# A nanobody against a Streptomyces DUF5615 family PIN-like protein

Target, the DUF5615 family PIN-like protein from Streptomyces: MPKSFHKHKLLFDEGMPPRRWYPRLNEHFDVKHIAHDFNMAGADDADIYDFSCKQQRIIVTINRDDFMALVGTREDAGAISVPDGHNAARVDGKLTSLLMRKTPKFFEGRLISLGGAEAKE

Starting nanobody, numbered sequentially along the chain: DVQLVESGGGLVQAGGSLRLSCAASGFTLSIYADYWGRQAPGKGREWVSGIILSNGRTAYASSVKGRFTISRDNAKNTLYLQMNNLKPEDTALYYCVKFVEIRGGGGTYSIFEAYWGQGTQVTVSS

The predicted pose of the binder on its target:
Amino acid sequence: MPKSFHKHKLLFDEGMPPRRWYPRLNEHFDVKHIAHDFNMAGADDADIYDFSCKQQRIIVTINRDDFMALVGTREDAGAISVPDGHNAARVDGKLTSLLMRKTPKFFEGRLISLGGAEAKE
Amino acid sequence: DVQLVESGGGLVQAGGSLRLSCAASGFTLSIYADYWGRQAPGKGREWVSGIILSNGRTAYASSVKGRFTISRDNAKNTLYLQMNNLKPEDTALYYCVKFVEIRGGGGTYSIFEAYWGQGTQVTVSS
Repeated sequence: MPKSFHKHKLLFDEGMPPRRWYPRLNEHFDVKHIAHDFNMAGADDADIYDFSCKQQRIIVTINRDDFMALVGTREDAGAISVPDGHNAARVDGKLTSLLMRKTPKFFEGRLISLGGAEAKE
Repeated sequence: DVQLVESGGGLVQAGGSLRLSCAASGFTLSIYADYWGRQAPGKGREWVSGIILSNGRTAYASSVKGRFTISRDNAKNTLYLQMNNLKPEDTALYYCVKFVEIRGGGGTYSIFEAYWGQGTQVTVSS
């Protein structure tokens, strides 16, 4: 297997499926879910963002606009939005591929969208 | 370097109006959206209004809807916020934010990056 470039730390927001649906991500990276791993079900986006900064975790969300106004306002690890409506296996592959090729610095202060344009791969 | 400079703040009586401006320089990249935000003393930052550059669609926080109007002069690369019927609770430092969109990975993802102004003070006396 190719050597992992960096062991990214991810934080799935409440809208994401459970992390067990993403076996490739879990094999390579430190994946946590805000509701399932931290018992913060019902937390609003600002609280999730604050928590992500404290945990130094990249937020992963299907709701790009929820975090767009927050990312970059603090020293954060960044955020990734994934396409709504794609199945978990496709997201698992696409997100793993991106993270294997990018450093943590690439994401800091940024929102990276793997949106509907990703169907043009 | 990218610079965002807000102006138009000041002291105004309740019921009055102000027009804020945000002049941008040093931008060579595609701007996806412009926002106005504000921060009152002792409170967190609040999103106020935004405009999507590609289609001109606007959105407003419920607290300002019907009183504030966001607009943009593309020729001058300047963002505006017309604030009417001002209330004491509108007192805050107002700042503009520009979101830049950069395509990466041959179009397989987009990078959104925020650039912030320093802000202009609006004080509404009762």

All structures and effects described here were computed, and none was measured by experiment.

## CDR3 beside the target's Ser113 and Gly115

In round 1, S110H left predicted affinity about where it was, and the starting design remained the parent. Serine and histidine both made a main-chain hydrogen bond with the target's Ser113, an interaction that requires no particular side chain.

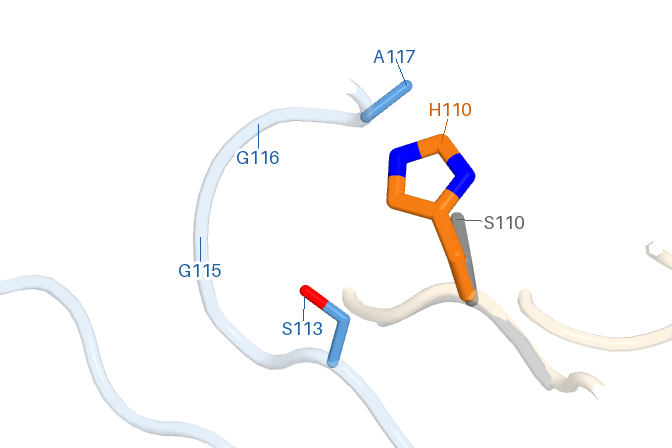
S110H near the target's Ser113, Gly115 and Ala117, with the old side chain in gray, the new one in orange and target residues in blue. These views use one predicted model apiece and draw its polar contacts as dashes; the text follows the consensus of the predictions, so the two can differ.

Round 2 tried T108N, which was predicted to be tolerated but was not kept. The binder's Thr108 had only grazed the target's Ser113 and Leu114. Asparagine came with a main-chain hydrogen bond to the target's Gly115, to no evident benefit.

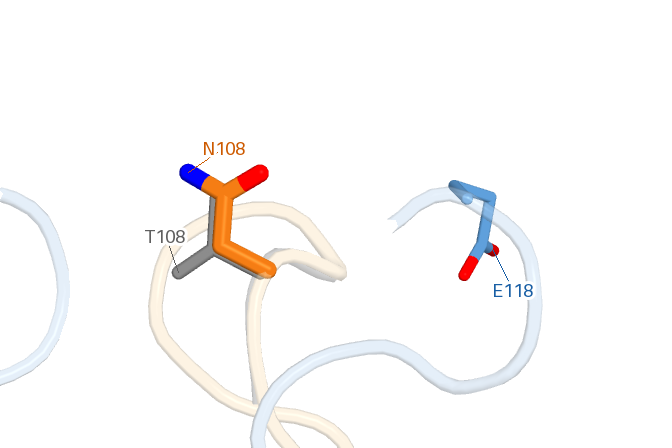
T108N with the target's Glu118.

T108A, in round 3, was also neutral in the prediction and was set aside. Alanine formed the same bond to the target's Gly115, which suggested that none of these small side chains was contributing much.

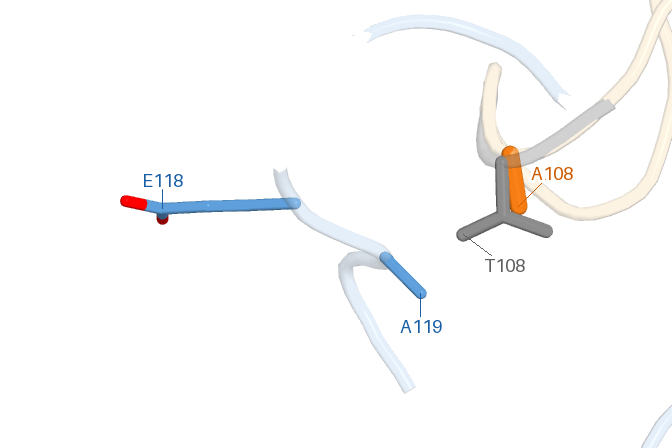
T108A with the target's Glu118 and Ala119.

## The helices around the target's Met68 and Leu98

With F99H in round 4, the modelled interface neither improved nor deteriorated, and the parent stood. The binder's Phe99 had rested against the target's Met68 and Ala69. Histidine still touched Met68 and hydrogen-bonded to its backbone, perhaps making up for the lost contact with Ala69.

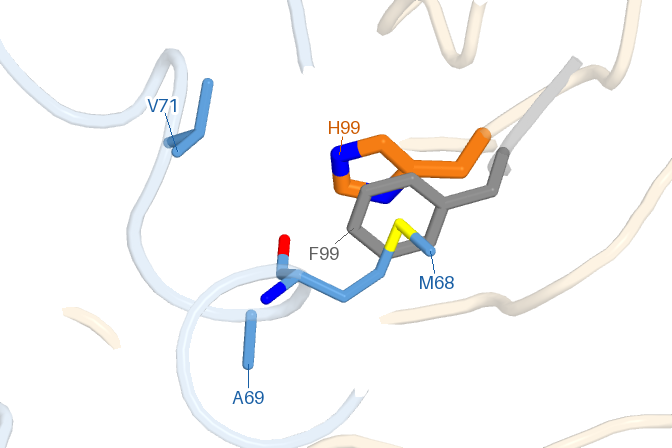
F99H beside the target's Met68, Ala69 and Val71.

Round 5 combined F99I+T108F for a predicted gain, and the pair became the new parent. The binder's Ile99 held on to the target's Met68 but not Ala69. Its Phe108 bonded to the target's Gly115 through the main chain and laid its ring against Lys94, Leu98, Glu118 and Ala119. Leucine and the aliphatic stem of lysine suit an aromatic ring, making this a plausible source of the gain, although neither substitution was tested alone.

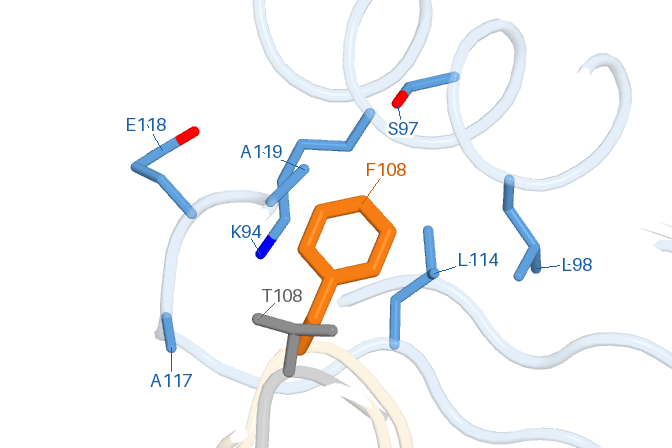
T108F among the target's Lys94, Leu98, Glu118 and Ala119.

Y32H was predicted to be tolerated in round 6, without displacing the parent. In CDR1, Tyr32 had hydrogen-bonded to the target's Arg64 and Asp65 and leaned on Arg64 and Met68, whereas histidine only brushed the latter two. The tyrosine's bonds were apparently worth little, perhaps because water could serve those charged groups equally well.

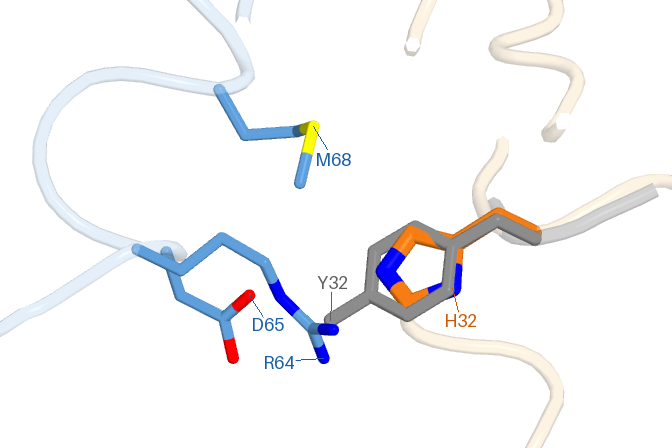
Y32H facing the target's Arg64, Asp65 and Met68.

Round 7 introduced Y35G, giving a better predicted binder that was carried forward. The binder's Tyr35 had touched the target's Ala69, while glycine made no lasting contact. The contacts did not explain the gain, though removing the ring may have relieved crowding.

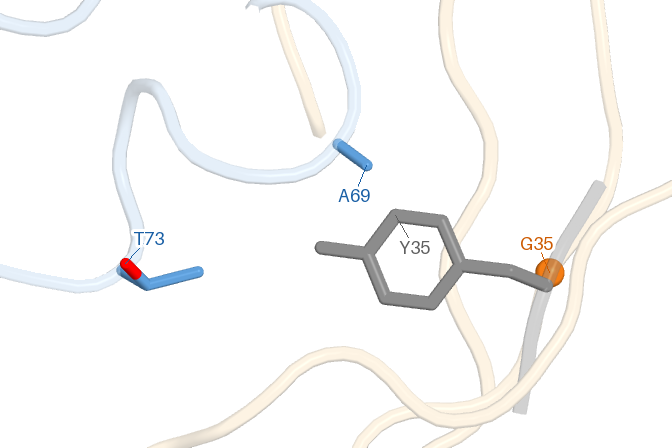
Y35G near the target's Ala69 and Thr73.

In round 8, Y32H+F108Y raised predicted affinity, and both substitutions entered the parent. The binder's His32 lay against the target's Met68, without the former bonds to Arg64 and Asp65. Tyr108 stayed on the target's Lys94 and Leu98 and added a hydrogen bond to the Lys94 backbone, while losing close contact with Leu114, Glu118 and Ala119. Elsewhere, the binder's Trp47 shifted from the target's Ala69 to Leu70, and its Arg57 formed a salt bridge with the target's Asp66. The earlier neutrality of Y32H pointed to the new hydroxyl, but that test had been on a different parent.

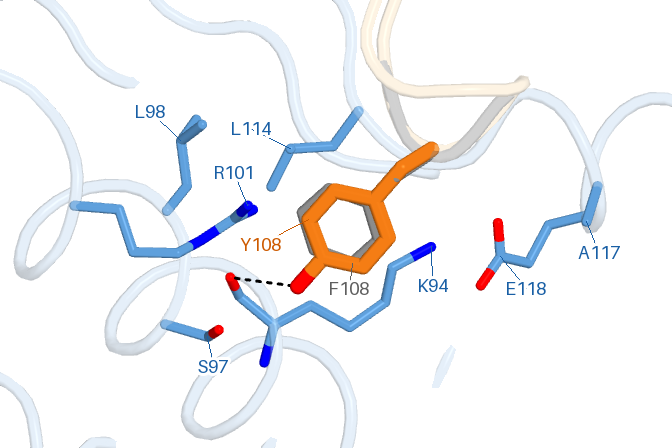
F108Y with the target's Lys94, Ser97, Leu98 and Arg101.

## CDR3 positions 107 to 109 and the CDR2 loop

Y109T, in round 9, was a predicted loss and was dropped. The binder's Tyr109 had covered the target's Leu98, Lys102, Phe106, Ile112 and Leu114, and hydrogen-bonded to Lys102. Threonine seemed too short for this largely hydrophobic patch and merely skimmed target residues 112 to 114. The neighbouring Tyr108 also let go of the target's Lys94.

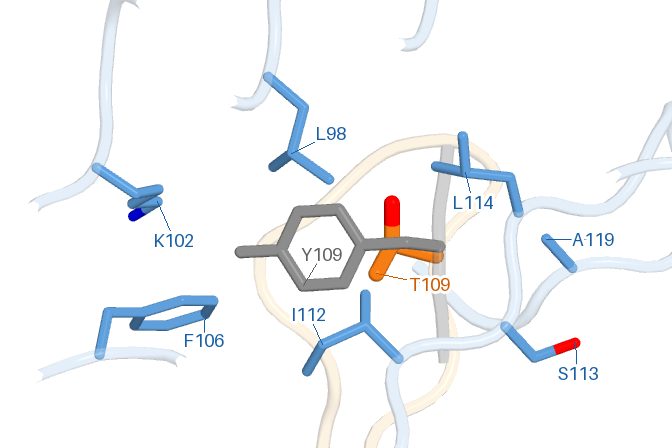
Y109T by the target's Leu98, Lys102, Phe106, Ile112 and Leu114.

Round 10 paired I52Y+Y108D, and predicted affinity fell sharply, leaving the parent in place. In CDR2, Ile52 had touched only the target's Asp65, whereas tyrosine also reached Asp66, Met68 and Ala69 and bonded to the Asp66 backbone. The binder's Asp108 kept the Gly115 bond and formed a salt bridge with the target's Arg101, but abandoned Lys94 and Leu98. Losing the ring probably outweighed the new contacts, though Tyr52 may have been unfavorable too.

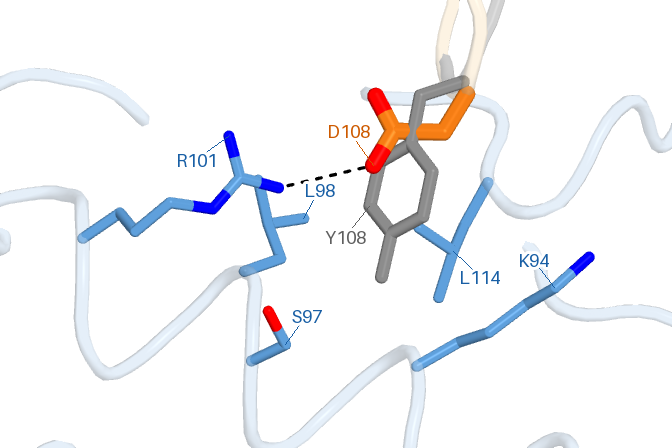
Y108D with the target's Lys94, Leu98 and Arg101.

Y108G+A114V was predicted to be severely damaging in round 11 and was discarded. The binder's Gly108 lost the hold on the target's Lys94 and Leu98 as well as the Gly115 bond, and Tyr109 slipped off the target's Lys102. Valine at binder position 114, like alanine, hardly reached the target's Val71. The missing ring and a more flexible loop were the likelier causes, but the two substitutions were not separated.

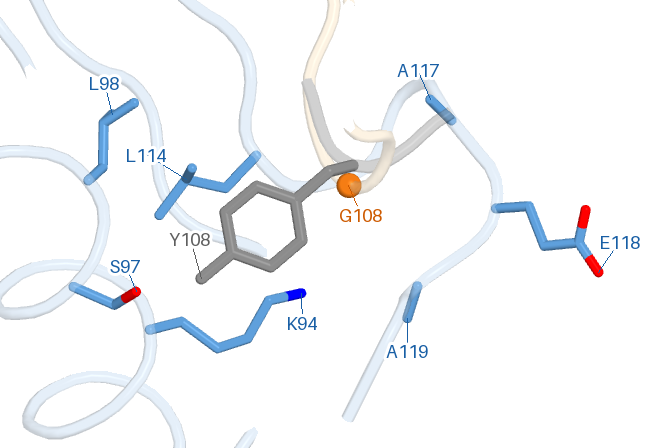
Y108G near the target's Lys94, Leu98 and Leu114.

Round 12 brought Y108A+Y109R, a poorer predicted binder that was not retained. The binder's Ala108 made only glancing contacts. Its Arg109 left the hydrophobic patch, lying against the target's Gly115 and pairing its main chain with Ser113. New contacts elsewhere, including the binder's Arg45 against the target's Arg74, evidently did not compensate for the two rings.

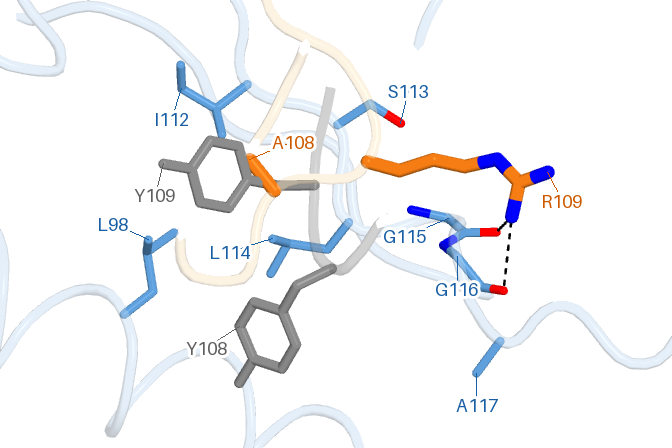
Y108A+Y109R along the target's Leu98, Ile112, Ser113, Leu114 and Gly115.

With G107F in round 13, the modelled interface deteriorated, so the glycine stayed. It had made a main-chain hydrogen bond with the target's Ala117. Phenylalanine lost that bond and scarcely reached the target's Ser97 and Leu98, while the binder's Tyr109 lost its packing against the target's Lys102. The loop may need a backbone shape here that glycine adopts most easily.

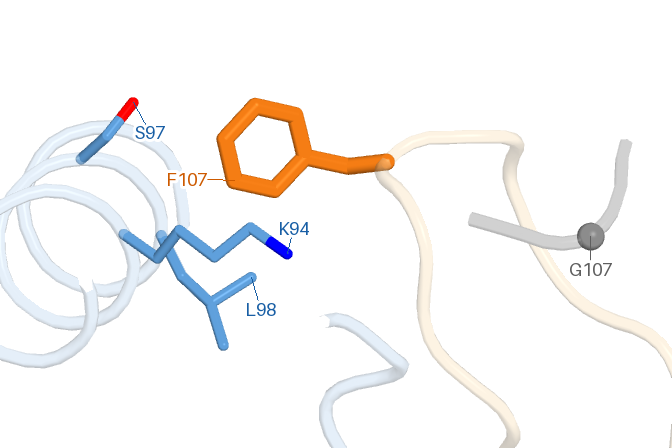
G107F near the target's Lys94, Ser97 and Leu98, with the old binder superimposed on the new pose.

Round 14, N55R+Y109V, produced a large predicted loss and was rejected. In CDR2, Arg55 turned a faint contact with the target's Asp65 into a salt bridge, and the binder's Arg57 and Lys65 paired with the target's Asp45 and Asp44. Val109, however, reached only the target's Ile112 and Leu114, giving up Leu98, Lys102 and Phe106. The binder's Tyr108 also lost its bond to the target's Lys94. The result fitted a need for a large ring at 109, although a cost from Arg55 could not be excluded.

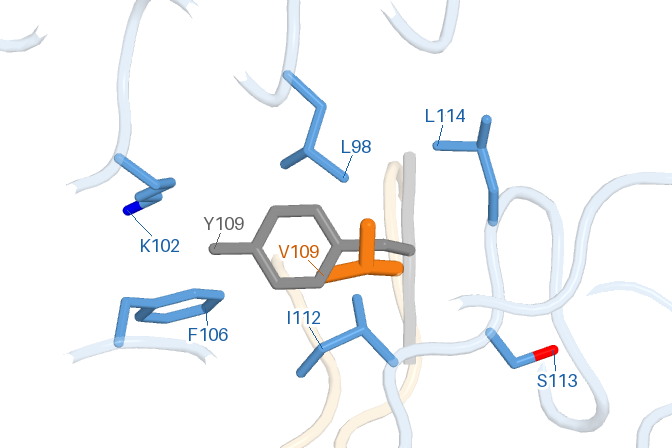
Y109V by the target's Leu98, Lys102, Phe106, Ile112 and Leu114.

## CDR3 along the target's strand and adjoining loops

S110R made no appreciable predicted difference in round 15 and was not adopted. The main-chain bond to the target's Ser113 survived again. Arginine brought a like charge close to the target's Arg64, and the binder's Tyr108 lost its links to the target's Lys94 and Gly115. Why these changes cost so little was not clear from the contacts.

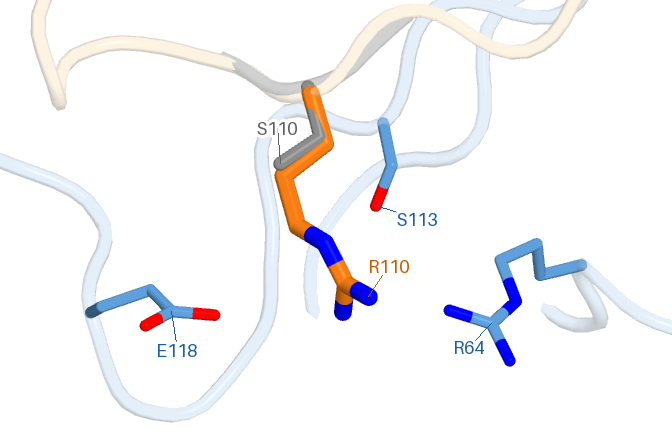
S110R with the target's Arg64, Ser113 and Glu118.

In round 16, A114P was predicted to be advantageous and joined the parent. Alanine had lain just within reach of the target's Val71 and Gly109, and proline added only a light touch on Gly72. Further along the loop, the binder's Tyr108 regained contact with the target's Leu114. Proline restricts the backbone, so it may have helped by steadying CDR3 in its bound shape.

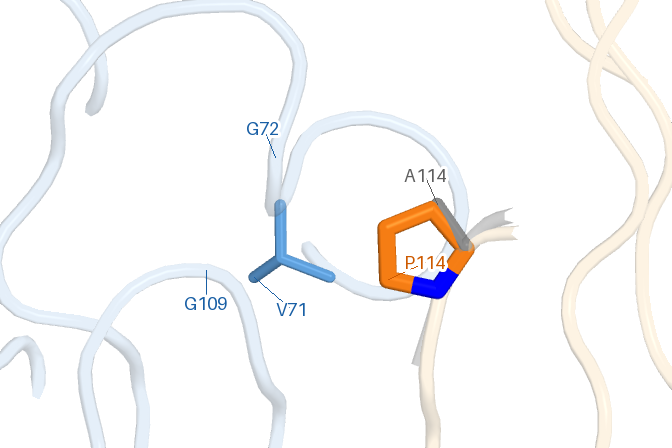
A114P near the target's Val71, Gly72 and Gly109.

Predicted affinity fell with Y109D in round 17, and the parent was kept. Aspartate made a main-chain bond with the target's Ser113 but none of the tyrosine's contacts, as might be expected of a short, charged group beside a hydrophobic patch. The binder's Tyr108 moved onto the target's Phe106 and Ile112, partly occupying the vacated surface while losing its bonds to Lys94 and Gly115.

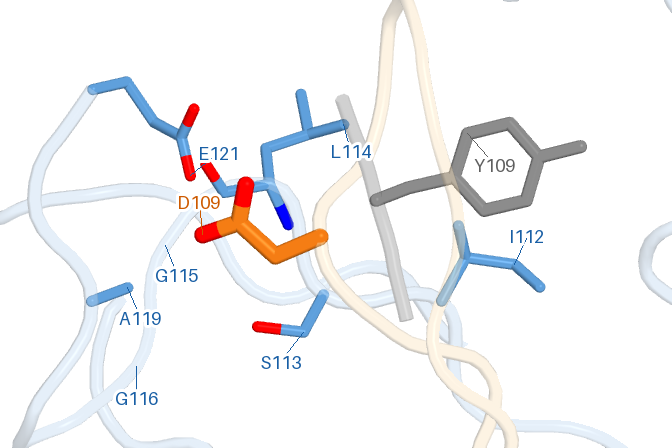
Y109D beside the target's Ile112, Ser113, Leu114 and Gly115.

## The interface as a whole

The best design came from round 16 and differed from the start by Y32H+Y35G+F99I+T108Y+A114P. It was a far better predicted binder, with a confidently modelled interface.

Its sequence: DVQLVESGGGLVQAGGSLRLSCAASGFTLSIHADGWGRQAPGKGREWVSGIILSNGRTAYASSVKGRFTISRDNAKNTLYLQMNNLKPEDTALYYCVKIVEIRGGGGYYSIFEPYWGQGTQVTVSS

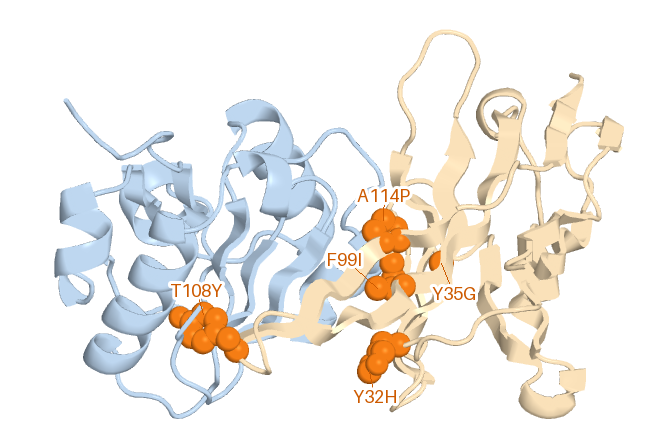
The final complex, with the target in pale blue, the binder in pale orange and side chains that differ from the start as orange spheres.

Against this target, the predictions favored two adjacent aromatic residues in CDR3. Binder position 108 did best with tyrosine, covering the target's Lys94 and Leu98 and bonding to the Lys94 backbone. Position 109 called for tyrosine over the target's Leu98, Lys102, Phe106, Ile112 and Leu114. Every design that swapped either tyrosine for a smaller or charged residue was predicted to be poorer, even with new salt bridges.

The binder's next residues ran along the target's strand. Position 110 paired through its main chain and accepted varied side chains. Ile111 met the target's Phe106 and Ile112, Phe112 met Arg64 and Met68 while bonding to Leu111, and Glu113 formed a salt bridge with Arg110. These three were never varied, so their importance was inferred from contacts alone, as was that of framework Arg45, Trp47 and Trp116 around the target's Thr73.

Around this core, the predictions favored glycine at binder positions 35 and 107 and proline at 114, while 32 and 99 accepted more than one side chain beside the target's Met68. They argued against bulk at 35 or 107, and against trading the aromatic cover of the hydrophobic patch for charge pairs.